# Tuning an antibody against a fungal CoA-binding domain-containing protein

The target, a CoA-binding domain-containing protein from fungi: MSATTLINEFFSSAAQKFAVVGASTNRTKFGNKVLRWYIDHGYTAVPVNPNEKAIESVACVPNLSSLPGSPAEYHVSIITPPAVTKSVLEEAHKNGIKRVWLQPKVESPEALEYAQEVGLQVIAGGPCLLVDGIELQSRL

The starting antibody Fv: VH: QVQLQESGPGLVKPSQTLSLTCSFSGFPPRRGRISVGWIRQPSGKGLEWLAYIRPNDQKFYNPSLKSRLTISKDTSKNQVSLKITSVTAADTAVYFCARLLNSRFAYWGQGTLVTVSS VL: DIQMTQSTSSLSASVGDRVTITCRASQRIDDELAWYQQKPGKAVKLLIYYTSNLASGVPSRFSGSGSGTDYTLTISSLQQEDFATYFCQQSLDYSWTFGQGTKLEIK

The predicted pose of the binder on its target:
């Protein structure tokens, strides 16, 4: 499946919900920039951060199981250290989440192997939401 | 492609309120919710950001002008409005609206000239 | 507010020249820097975002670089259509500011 196809399915409709694992209050961090990308494009995006009540004036949840409504309805952008990424994918799979985007520098061999084993649909290996985001919108 | 078009009064008298409207179109179906900002340019001068509004209704204003600015949106009409109160000749400028994407102004309107004169 | 300074207000160059336009921030802005092109009577165009990424449809002769407080826009081989005014813009905080502009003129 091409990267273009995976990205188009990640944004399946304007009503698609998103979660941002690794969201940060620090506007210079990638986790803040990704959250702002969703907000500026009019998507519903929930920051996942166990230590903050809100980021960019959007209420946080501490983990994926706490996502409002059904966690399985969410597609997840992941900005975590590579050592932590597999555990995030395990949590996503447990909650029925099917589609994840590993932002640059997030993946590990262990995480990618796990995602393949459990059938997660993963965007990884280079595509960056912030770099290609404008052009992606023309396809939805 | 996104298209934005400014409309305004052309001429406004000092002390009155300047009202501007940005109309936008050209979005994919199901997408009328965008971040829009206002920028102005006095003749022969640089660009000055005024305000922007996010789809979630969060609003931001240039701190030096904040007391005089009100930004609002009408999602059903695909419009964003800016009001500037108590205008003076210093408010004479070309006014642009632009779509904000990841903290940058990706698509700009052509601009509308507003002159403040008695 | 973060002040953006373009120390050169006007620059003369010939078609084919390599041109560099500079922009300095009053504090570190990391990669929150964009470049815009303005021609008289035309809509403003985004050229570069996040310091070095070309916006869609922008010719490859344009490039951006910089870090911390110091940023540059480079046109590797100037074309007739590139004579315009160029602005930098920071987006680090909730209050965005532009440089004063650098007008690129025919020598």
């Amino acid at each position: 499946m091409s990267a273009t196809t995976l990205i188009n399915e990640f944004f399946s409709s304007a009503a698609q919900k998103f979660a941002v694992v690794g969201a940060s209050t620090n506007r210079t961090k990638f986790g803040n920039k990704v959250l702002r990308w969703y907000i500026d494009h009019g998507y519903t995006a929930v920051p996942v951060n166990p230590n903050e009540k809100a980021i960019e004036s959007v209420a946080c949840v501490p983990n994926l199981s706490s996502l409002p409504g059904s966690p399985a309805e969410y597609h997840v952008s992941i900005i975590t250290p590579p050592a932590v990424t597999k555990s995030v994918l395990e949590e996503a799979h447990k909650n029925g989440i099917k589609r994840v985007w590993l932002q640059p520098k997030v993946e590990s061999p262990e995480a990618l192997e796990y995602a393949q084993e459990v059938g997660l649909q993963v965007i990884a290996g280079g595509p960056c939401l912030l770099v290609d985001g404008i052009e992606l919108q023309s396809r939805l | 492609q996104v298209q934005l078009q400014e409309s305004g009064p052309g001429l406004v008298k000092p002390s009155q309120t300047l009202s501007l409207t940005c109309s936008f179109s050209g979005f994919p179906p199901r997408r009328g919710r965008i971040s829009v900002g206002w920028i102005r340019q006095p003749s022969g001068k640089g660009l000055e950001w005024l305000a922007y509004i996010r789809p979630n209704d969060q609003k931001f204003y240039n701190p030096s002008l904040k007391s005089r600015l009100t930004i609002s949106k009408d999602t059903s009409k695909n419009q964003v409005s800016l009001k500037i109160t108590s205008v003076t000749a210093a408010d004479t400028a070309v006014y642009f609206c632009a779509r904000l994407l990841n903290s940058r102004f990706a698509y700009w309107g052509q601009g509308t000239l507003v002159t403040v004169s008695s | 507010d973060i002040q953006m300074t373009q120390s050169t207000s006007s620059l003369s160059a010939s078609v084919g020249d390599r041109v560099t336009i500079t922009c300095r921030a009053s504090q570190r802005i990391d990669d929150e820097l964009a470049w815009y092109q303005q021609k008289p009577g035309k809509a403003v165009k985004l050229l570069i975002y996040y310091t070095s990424n070309l916006a869609s449809g922008v010719p490859s002769r344009f490039s951006g670089s910089g870090s911390g407080t110091d940023y540059t826009l480079t046109i590797s081989s100037l074309q007739q259509e590139d004579f315009a005014t160029y602005f930098c813009q920071q987006s680090l905080d909730y209050s965005w500011t532009f440089g004063q502009g650098t007008k690129l003129e025919i020598k």

Antibody residues are marked HC (heavy chain) or LC (light chain), and unmarked residues belong to the target. Numbering runs sequentially along each chain.

The site centres on a target helix bearing Lys33, Arg36, Trp37, Ile39, Asp40 and His41, with Arg27, Gly42, Glu56 and Ser57 in nearby loops. At the start, the HC loops gather around Asp40, while acidic LC side chains pair with Lys33 and Arg36.

Every structure and effect here is a prediction, with no binding measurement behind it. Each trial modifies the best design so far, called the reference, and is compared with it.

## Trial 1

Q: HC Arg30 grazes Ser13, Ala14 and Leu140. What does lysine in its place do?

A: Predicted affinity falls sharply, and the complex cannot be modelled with confidence. The charge is preserved, so arginine's reach or shape may matter, though its faint contacts do not explain the loss.

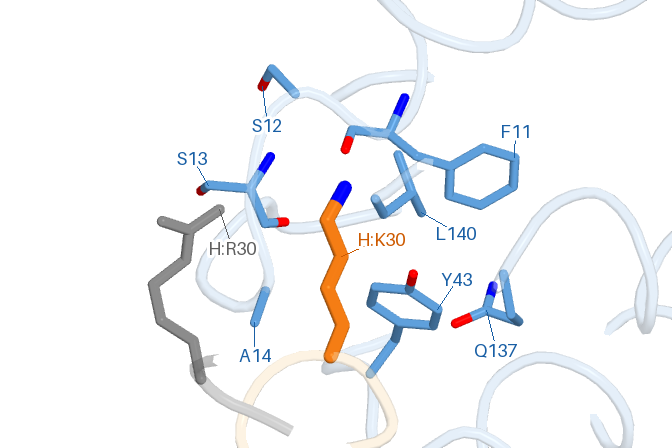
Lysine (orange) in place of HC Arg30 (gray), overlaid on the reference pose, with target residues including Ser13, Ala14 and Leu140 in blue. In every panel, a dashed line is a polar contact in that particular model; the discussion ignores those that don't recur across predictions.

## Trial 2

Q: What follows from glycine in place of HC Ile34, which brushes Asp40?

A: Computed binding holds about level, and the reference stays. Glycine skims Asp40 and His41. LC Asp30 gains a salt bridge to Lys33, while LC Glu32 loses its bridge to Arg36 and LC Leu92 its backbone hydrogen bond to Arg27. These shifts may offset one another.

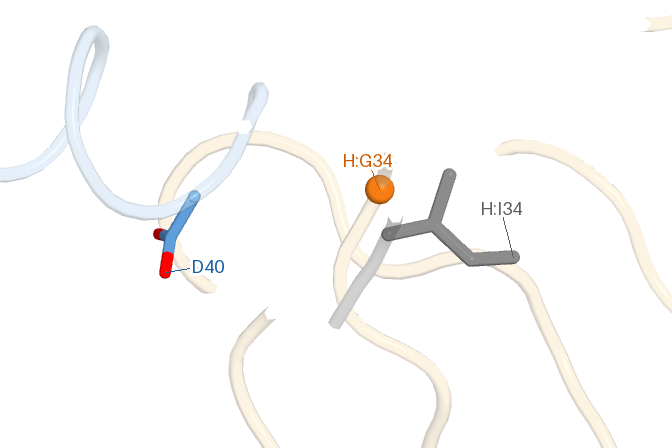
Glycine in place of HC Ile34, with target Asp40.

## Trial 3

Q: HC Asn56 lightly touches Ile39. How does tyrosine fare in its place?

A: The variant is far inferior by the score. No reliable pose emerges, so it is only a guess that the large ring lacks room beside the helix.

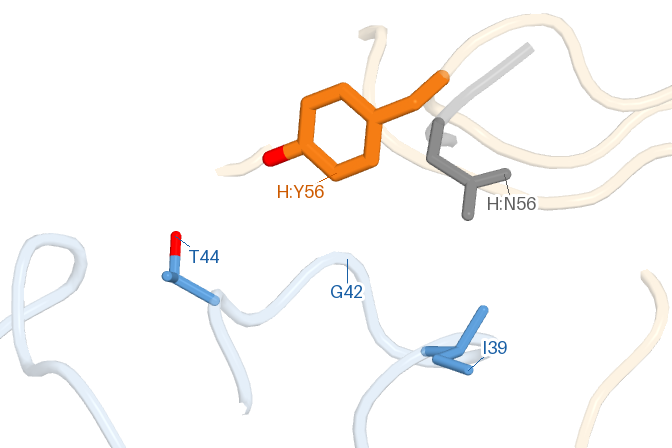
Tyrosine in place of HC Asn56, with target Ile39, Gly42 and Thr44.

## Trial 4

Q: HC Ser35 rests against Asp40 and hydrogen-bonds to it, while LC Ser95 has no lasting target contact. What happens with threonine in place of HC Ser35 and proline in place of LC Ser95?

A: Computed binding goes down steeply, leaving the pose uncertain. Threonine's extra methyl might crowd Asp40, or proline might distort the LC loop. The two effects cannot be separated.

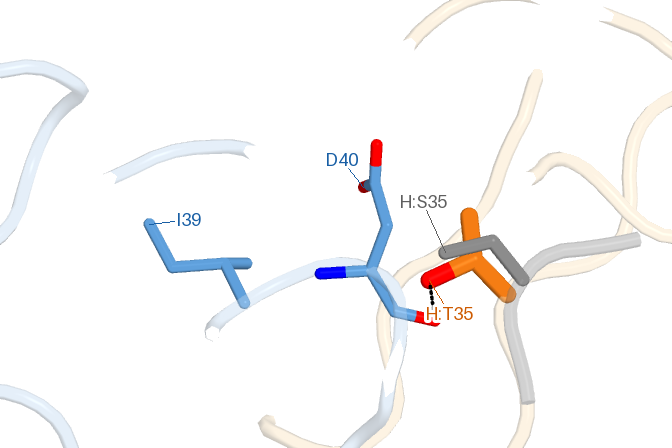
Threonine in place of HC Ser35, with target Ile39 and Asp40.

## Trial 5

Q: HC Arg31 has no steady target partner, and HC Leu101 lies against His41. What comes of threonine in place of HC Arg31 together with isoleucine in place of HC Leu101?

A: The modelled interface improves greatly, and this design becomes the reference. Threonine also stays clear of the target, and isoleucine still meets His41. HC Tyr52 gains a hydrogen bond to Asp40, while LC Tyr50 loses its packing against Leu130. Isoleucine branches nearer the backbone and may settle the loop, but this trial alone cannot assign credit.

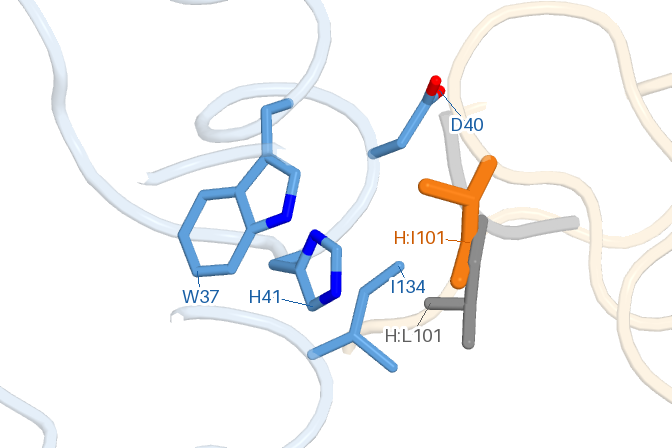
Isoleucine in place of HC Leu101, with target Trp37, Asp40, His41 and Ile134.

## Trial 6

Q: HC Gln58 hydrogen-bonds to Ser57. What is the effect of valine in its place?

A: Predicted affinity rises, and valine joins the reference. It only grazes Ser57, and hydrogen bonds from HC Ser103 and LC Tyr94 to Arg27 disappear, so the contacts do not explain the gain. Perhaps fixing a flexible glutamine and stripping away its water costs more than its bond repays.

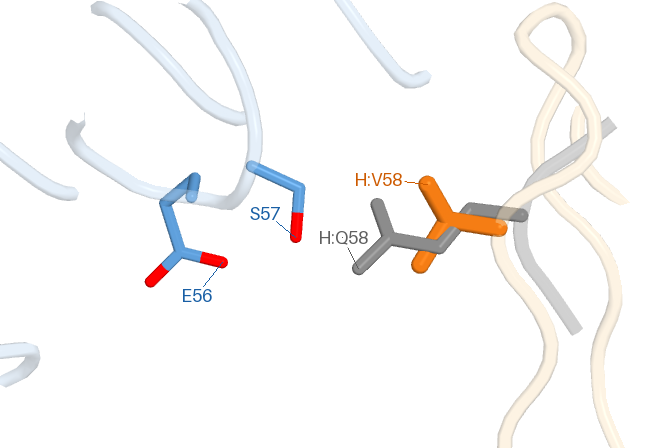
Valine in place of HC Gln58, with target Glu56 and Ser57.

## Trial 7

Q: HC Thr31 makes no persistent target contact. What if arginine returns in its place?

A: Computed binding is essentially unchanged, so threonine stays. Arginine again finds no partner, although HC Arg30 now leans on Ala14. This indifference points to HC Ile101 as the likely source of the gain in trial 5.

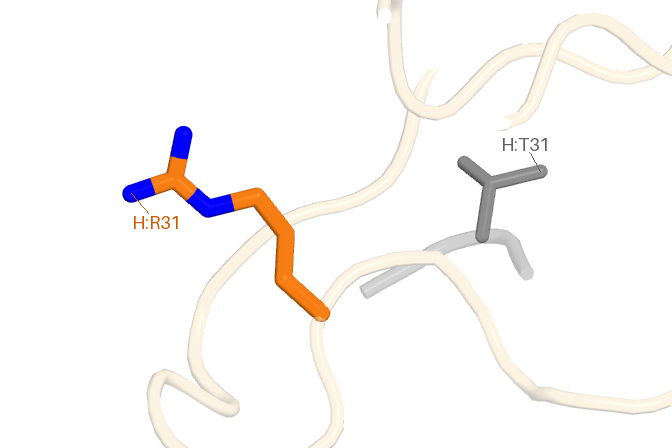
Arginine in place of HC Thr31, with the reference overlaid on the new pose and no target residue near enough to draw.

## Trial 8

Q: How does the design respond to methionine in place of HC Arg104, which just reaches Leu130?

A: It is predicted to bind worse. Methionine has no stable target contact, though LC Tyr94 regains its hydrogen bond to Arg27. Arginine may help through its charge or by supporting the loop, since little direct contact is lost.

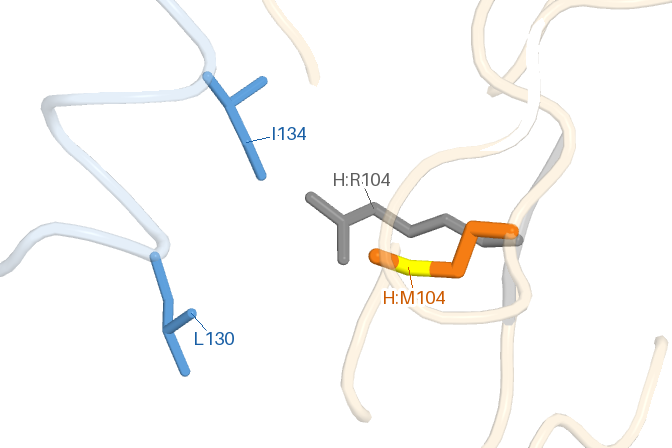
Methionine in place of HC Arg104, with target Leu130 and Ile134.

## Trial 9

Q: HC Leu100 has marginal contact with Asp40. What does phenylalanine in its place bring?

A: The modelled interface deteriorates badly. The ring also only skims Asp40, but HC Ser35 loses its backbone-to-backbone hydrogen bond with that residue, and HC Arg54 nears the similarly charged Arg27. HC Phe27 now meets Gln137, and HC Arg33 meets Leu136. The added bulk probably shifts how the antibody sits.

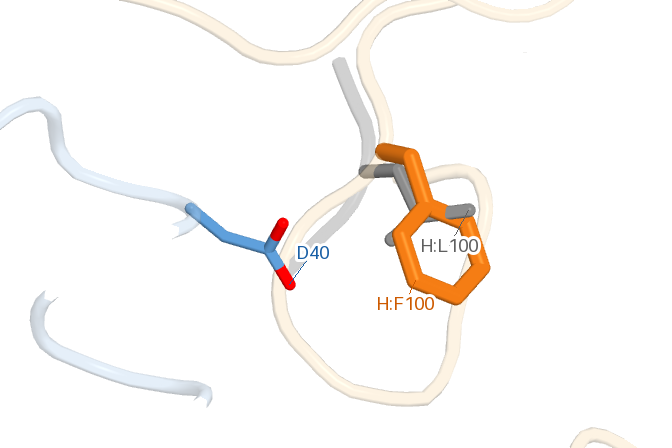
Phenylalanine in place of HC Leu100, with target Asp40.

## Trial 10

Q: HC Tyr52 hydrogen-bonds to Asp40. What happens with aspartate in its place?

A: Predicted affinity falls a long way, and no dependable pose is found. Aspartate removes the hydroxyl donor and brings negative charge toward Asp40, plausibly turning attraction into repulsion.

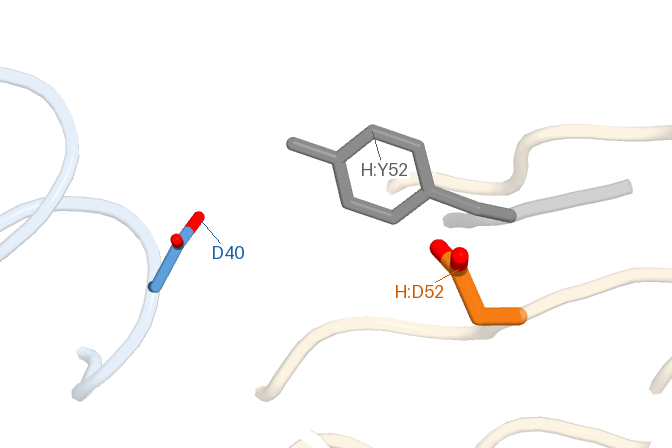
Aspartate in place of HC Tyr52, with target Asp40.

## Trial 11

Q: HC Asn102 nestles against Arg36 and Trp37, hydrogen-bonds to the backbone of Lys33 and Trp37, and bonds to Asp40 through its own backbone. LC Tyr49, in the framework, brushes Leu130 and Val131. What about aspartate in place of HC Asn102, with phenylalanine in place of LC Tyr49?

A: The pair is predicted to bind much worse. Aspartate keeps the Asp40 bond and forms a salt bridge with Arg36, but loses the bonds to the helix backbone. Phenylalanine rests on Val131, and HC Ser35 loses its backbone link to Asp40. Aspartate's side chain cannot donate hydrogen bonds as an amide does, a plausible cause, though neither mutation is tested alone.

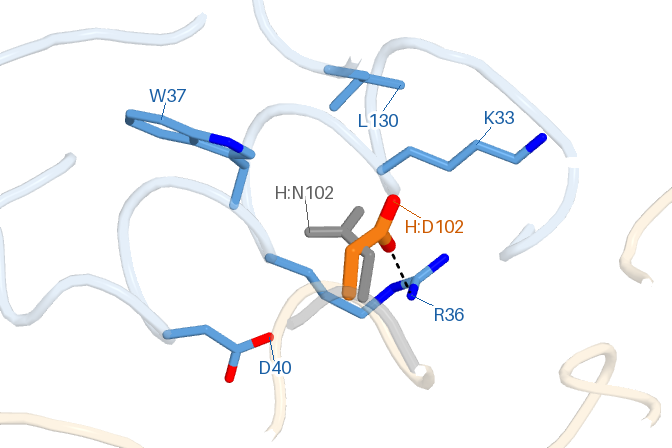
Aspartate in place of HC Asn102, with target Lys33, Arg36, Trp37 and Asp40.

## Trial 12

Q: HC Arg33 skims Asp40, His41 and Gly42. How does isoleucine do in its place?

A: The two designs are comparable by the score, and the reference stands. Isoleucine settles against Gly42, suggesting that this position can do without positive charge.

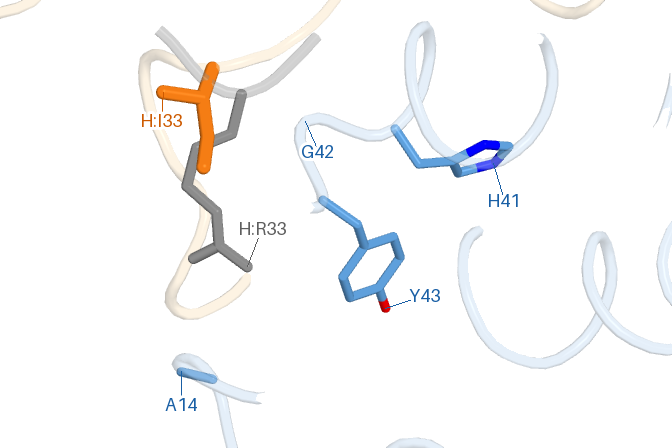
Isoleucine in place of HC Arg33, with target His41, Gly42 and Tyr43.

## Trial 13

Q: HC Arg33 lightly contacts Asp40 through Gly42, and HC Arg99 grazes His41 and Gln137. What results from lysine in place of HC Arg33 and isoleucine in place of HC Arg99?

A: Computed binding goes down heavily. Lysine makes a backbone-to-backbone hydrogen bond with Gly42, the new isoleucine and HC Ile34 meet Leu136, and HC Tyr107 meets Gln137. HC Arg54 again approaches Arg27, which may repel it. Trial 12 casts suspicion on losing HC Arg99, without clearing the lysine.

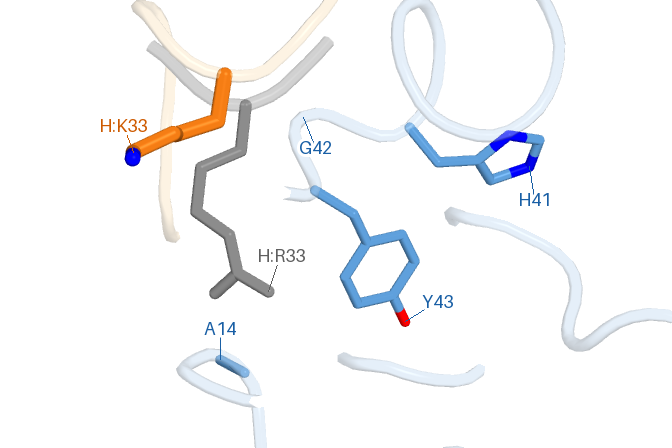
Lysine in place of HC Arg33, with target His41, Gly42 and Tyr43.

## Trial 14

Q: What is the effect of lysine in place of HC Pro55, which sits against Gly42?

A: By the score the variant is greatly inferior, and its placement on the target is uncertain. Proline's compact ring probably both shapes the loop and fits closely against glycine, roles ill suited to a long, charged side chain.

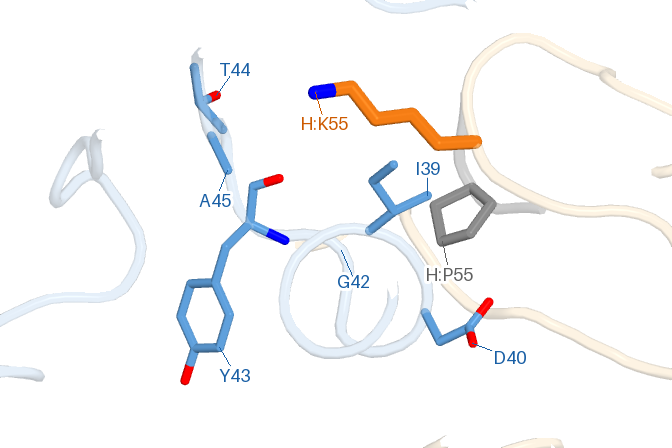
Lysine in place of HC Pro55, overlaid on the reference pose, with target Ile39, Gly42 and Thr44.

## Trial 15

Q: In the reference, HC Pro28 only brushes Leu140. What does serine in its place do?

A: Predicted affinity falls. Serine keeps that faint contact, and HC Arg99 gains a salt bridge to Glu135. Neither accounts for the loss, which may reflect a looser loop.

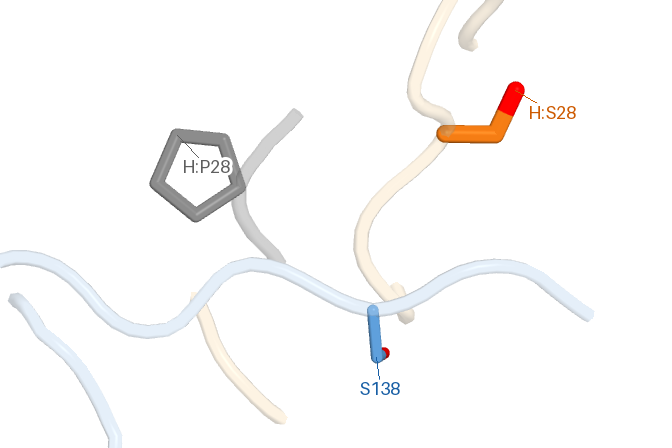
Serine in place of HC Pro28, with target Ser138 and the reference overlaid on the new pose.

## Trial 16

Q: HC Val58 grazes Ser57, as HC Arg104 does Leu130. What follows from glutamine in place of HC Val58 and asparagine in place of HC Arg104?

A: The modelled interface deteriorates severely. Glutamine hydrogen-bonds to Ser57 and the Glu56 backbone, while asparagine finds no steady partner. HC Arg54 gains a salt bridge to Asp40, and HC Ile101 reaches Ile134. However, HC Ser35 now bonds to the Asp40 backbone through its side chain instead of its own backbone, and HC Asn102 loses its Lys33 bond and Arg36 packing. Trials 6 and 8 suggest that both mutations may contribute.

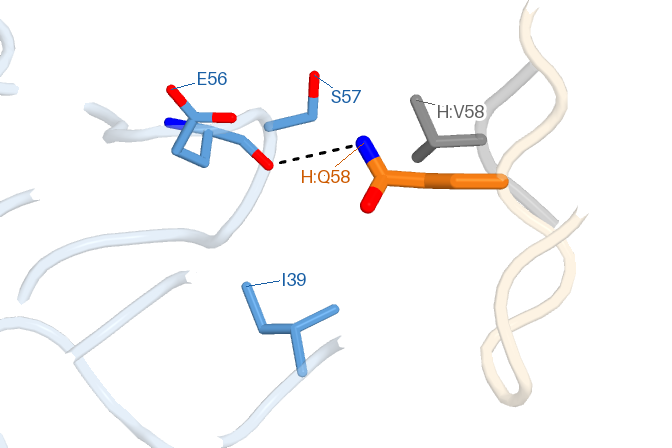
Glutamine in place of HC Val58, with target Ile39, Glu56 and Ser57.

## What the target wants

The best design overall comes from trial 6: VH: QVQLQESGPGLVKPSQTLSLTCSFSGFPPRTGRISVGWIRQPSGKGLEWLAYIRPNDVKFYNPSLKSRLTISKDTSKNQVSLKITSVTAADTAVYFCARLINSRFAYWGQGTLVTVSS VL: DIQMTQSTSSLSASVGDRVTITCRASQRIDDELAWYQQKPGKAVKLLIYYTSNLASGVPSRFSGSGSGTDYTLTISSLQQEDFATYFCQQSLDYSWTFGQGTKLEIK

It carries HC Thr31, HC Val58 and HC Ile101, has a confidently modelled interface, and is predicted to bind far better than the start.

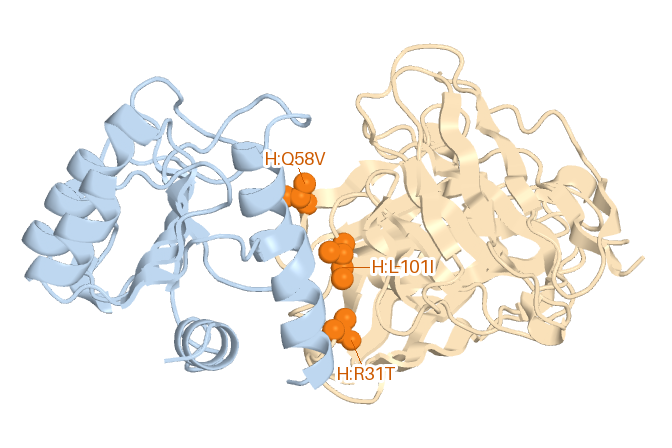
The final complex, with the target pale blue, the antibody pale orange and side chains that differ from the start as orange spheres.

The predictions favor neutral hydrogen-bond donors along the target helix: small HC Ser35 and aromatic HC Tyr52 at Asp40, and the amide of HC Asn102 at the helix backbone. They also favor compact nonpolar side chains nearby, with HC Ile101 on His41, HC Pro55 on Gly42 and HC Val58 beside Ser57. Around this core, HC Arg54 and LC Tyr94 engage Glu56, LC Glu32 and LC Tyr50 meet Lys33, and HC Ser103 bonds to Arg36, although no trial mutates these residues.

The predictions disfavor negative charge facing Asp40, aromatic bulk in place of HC Asn56 or HC Leu100, and the replacements tried for HC Pro28, HC Arg30, HC Pro55 and HC Arg104. Even a residue with little target contact can matter, and designs that gain contacts while losing backbone hydrogen bonds at the helix are predicted to bind far worse.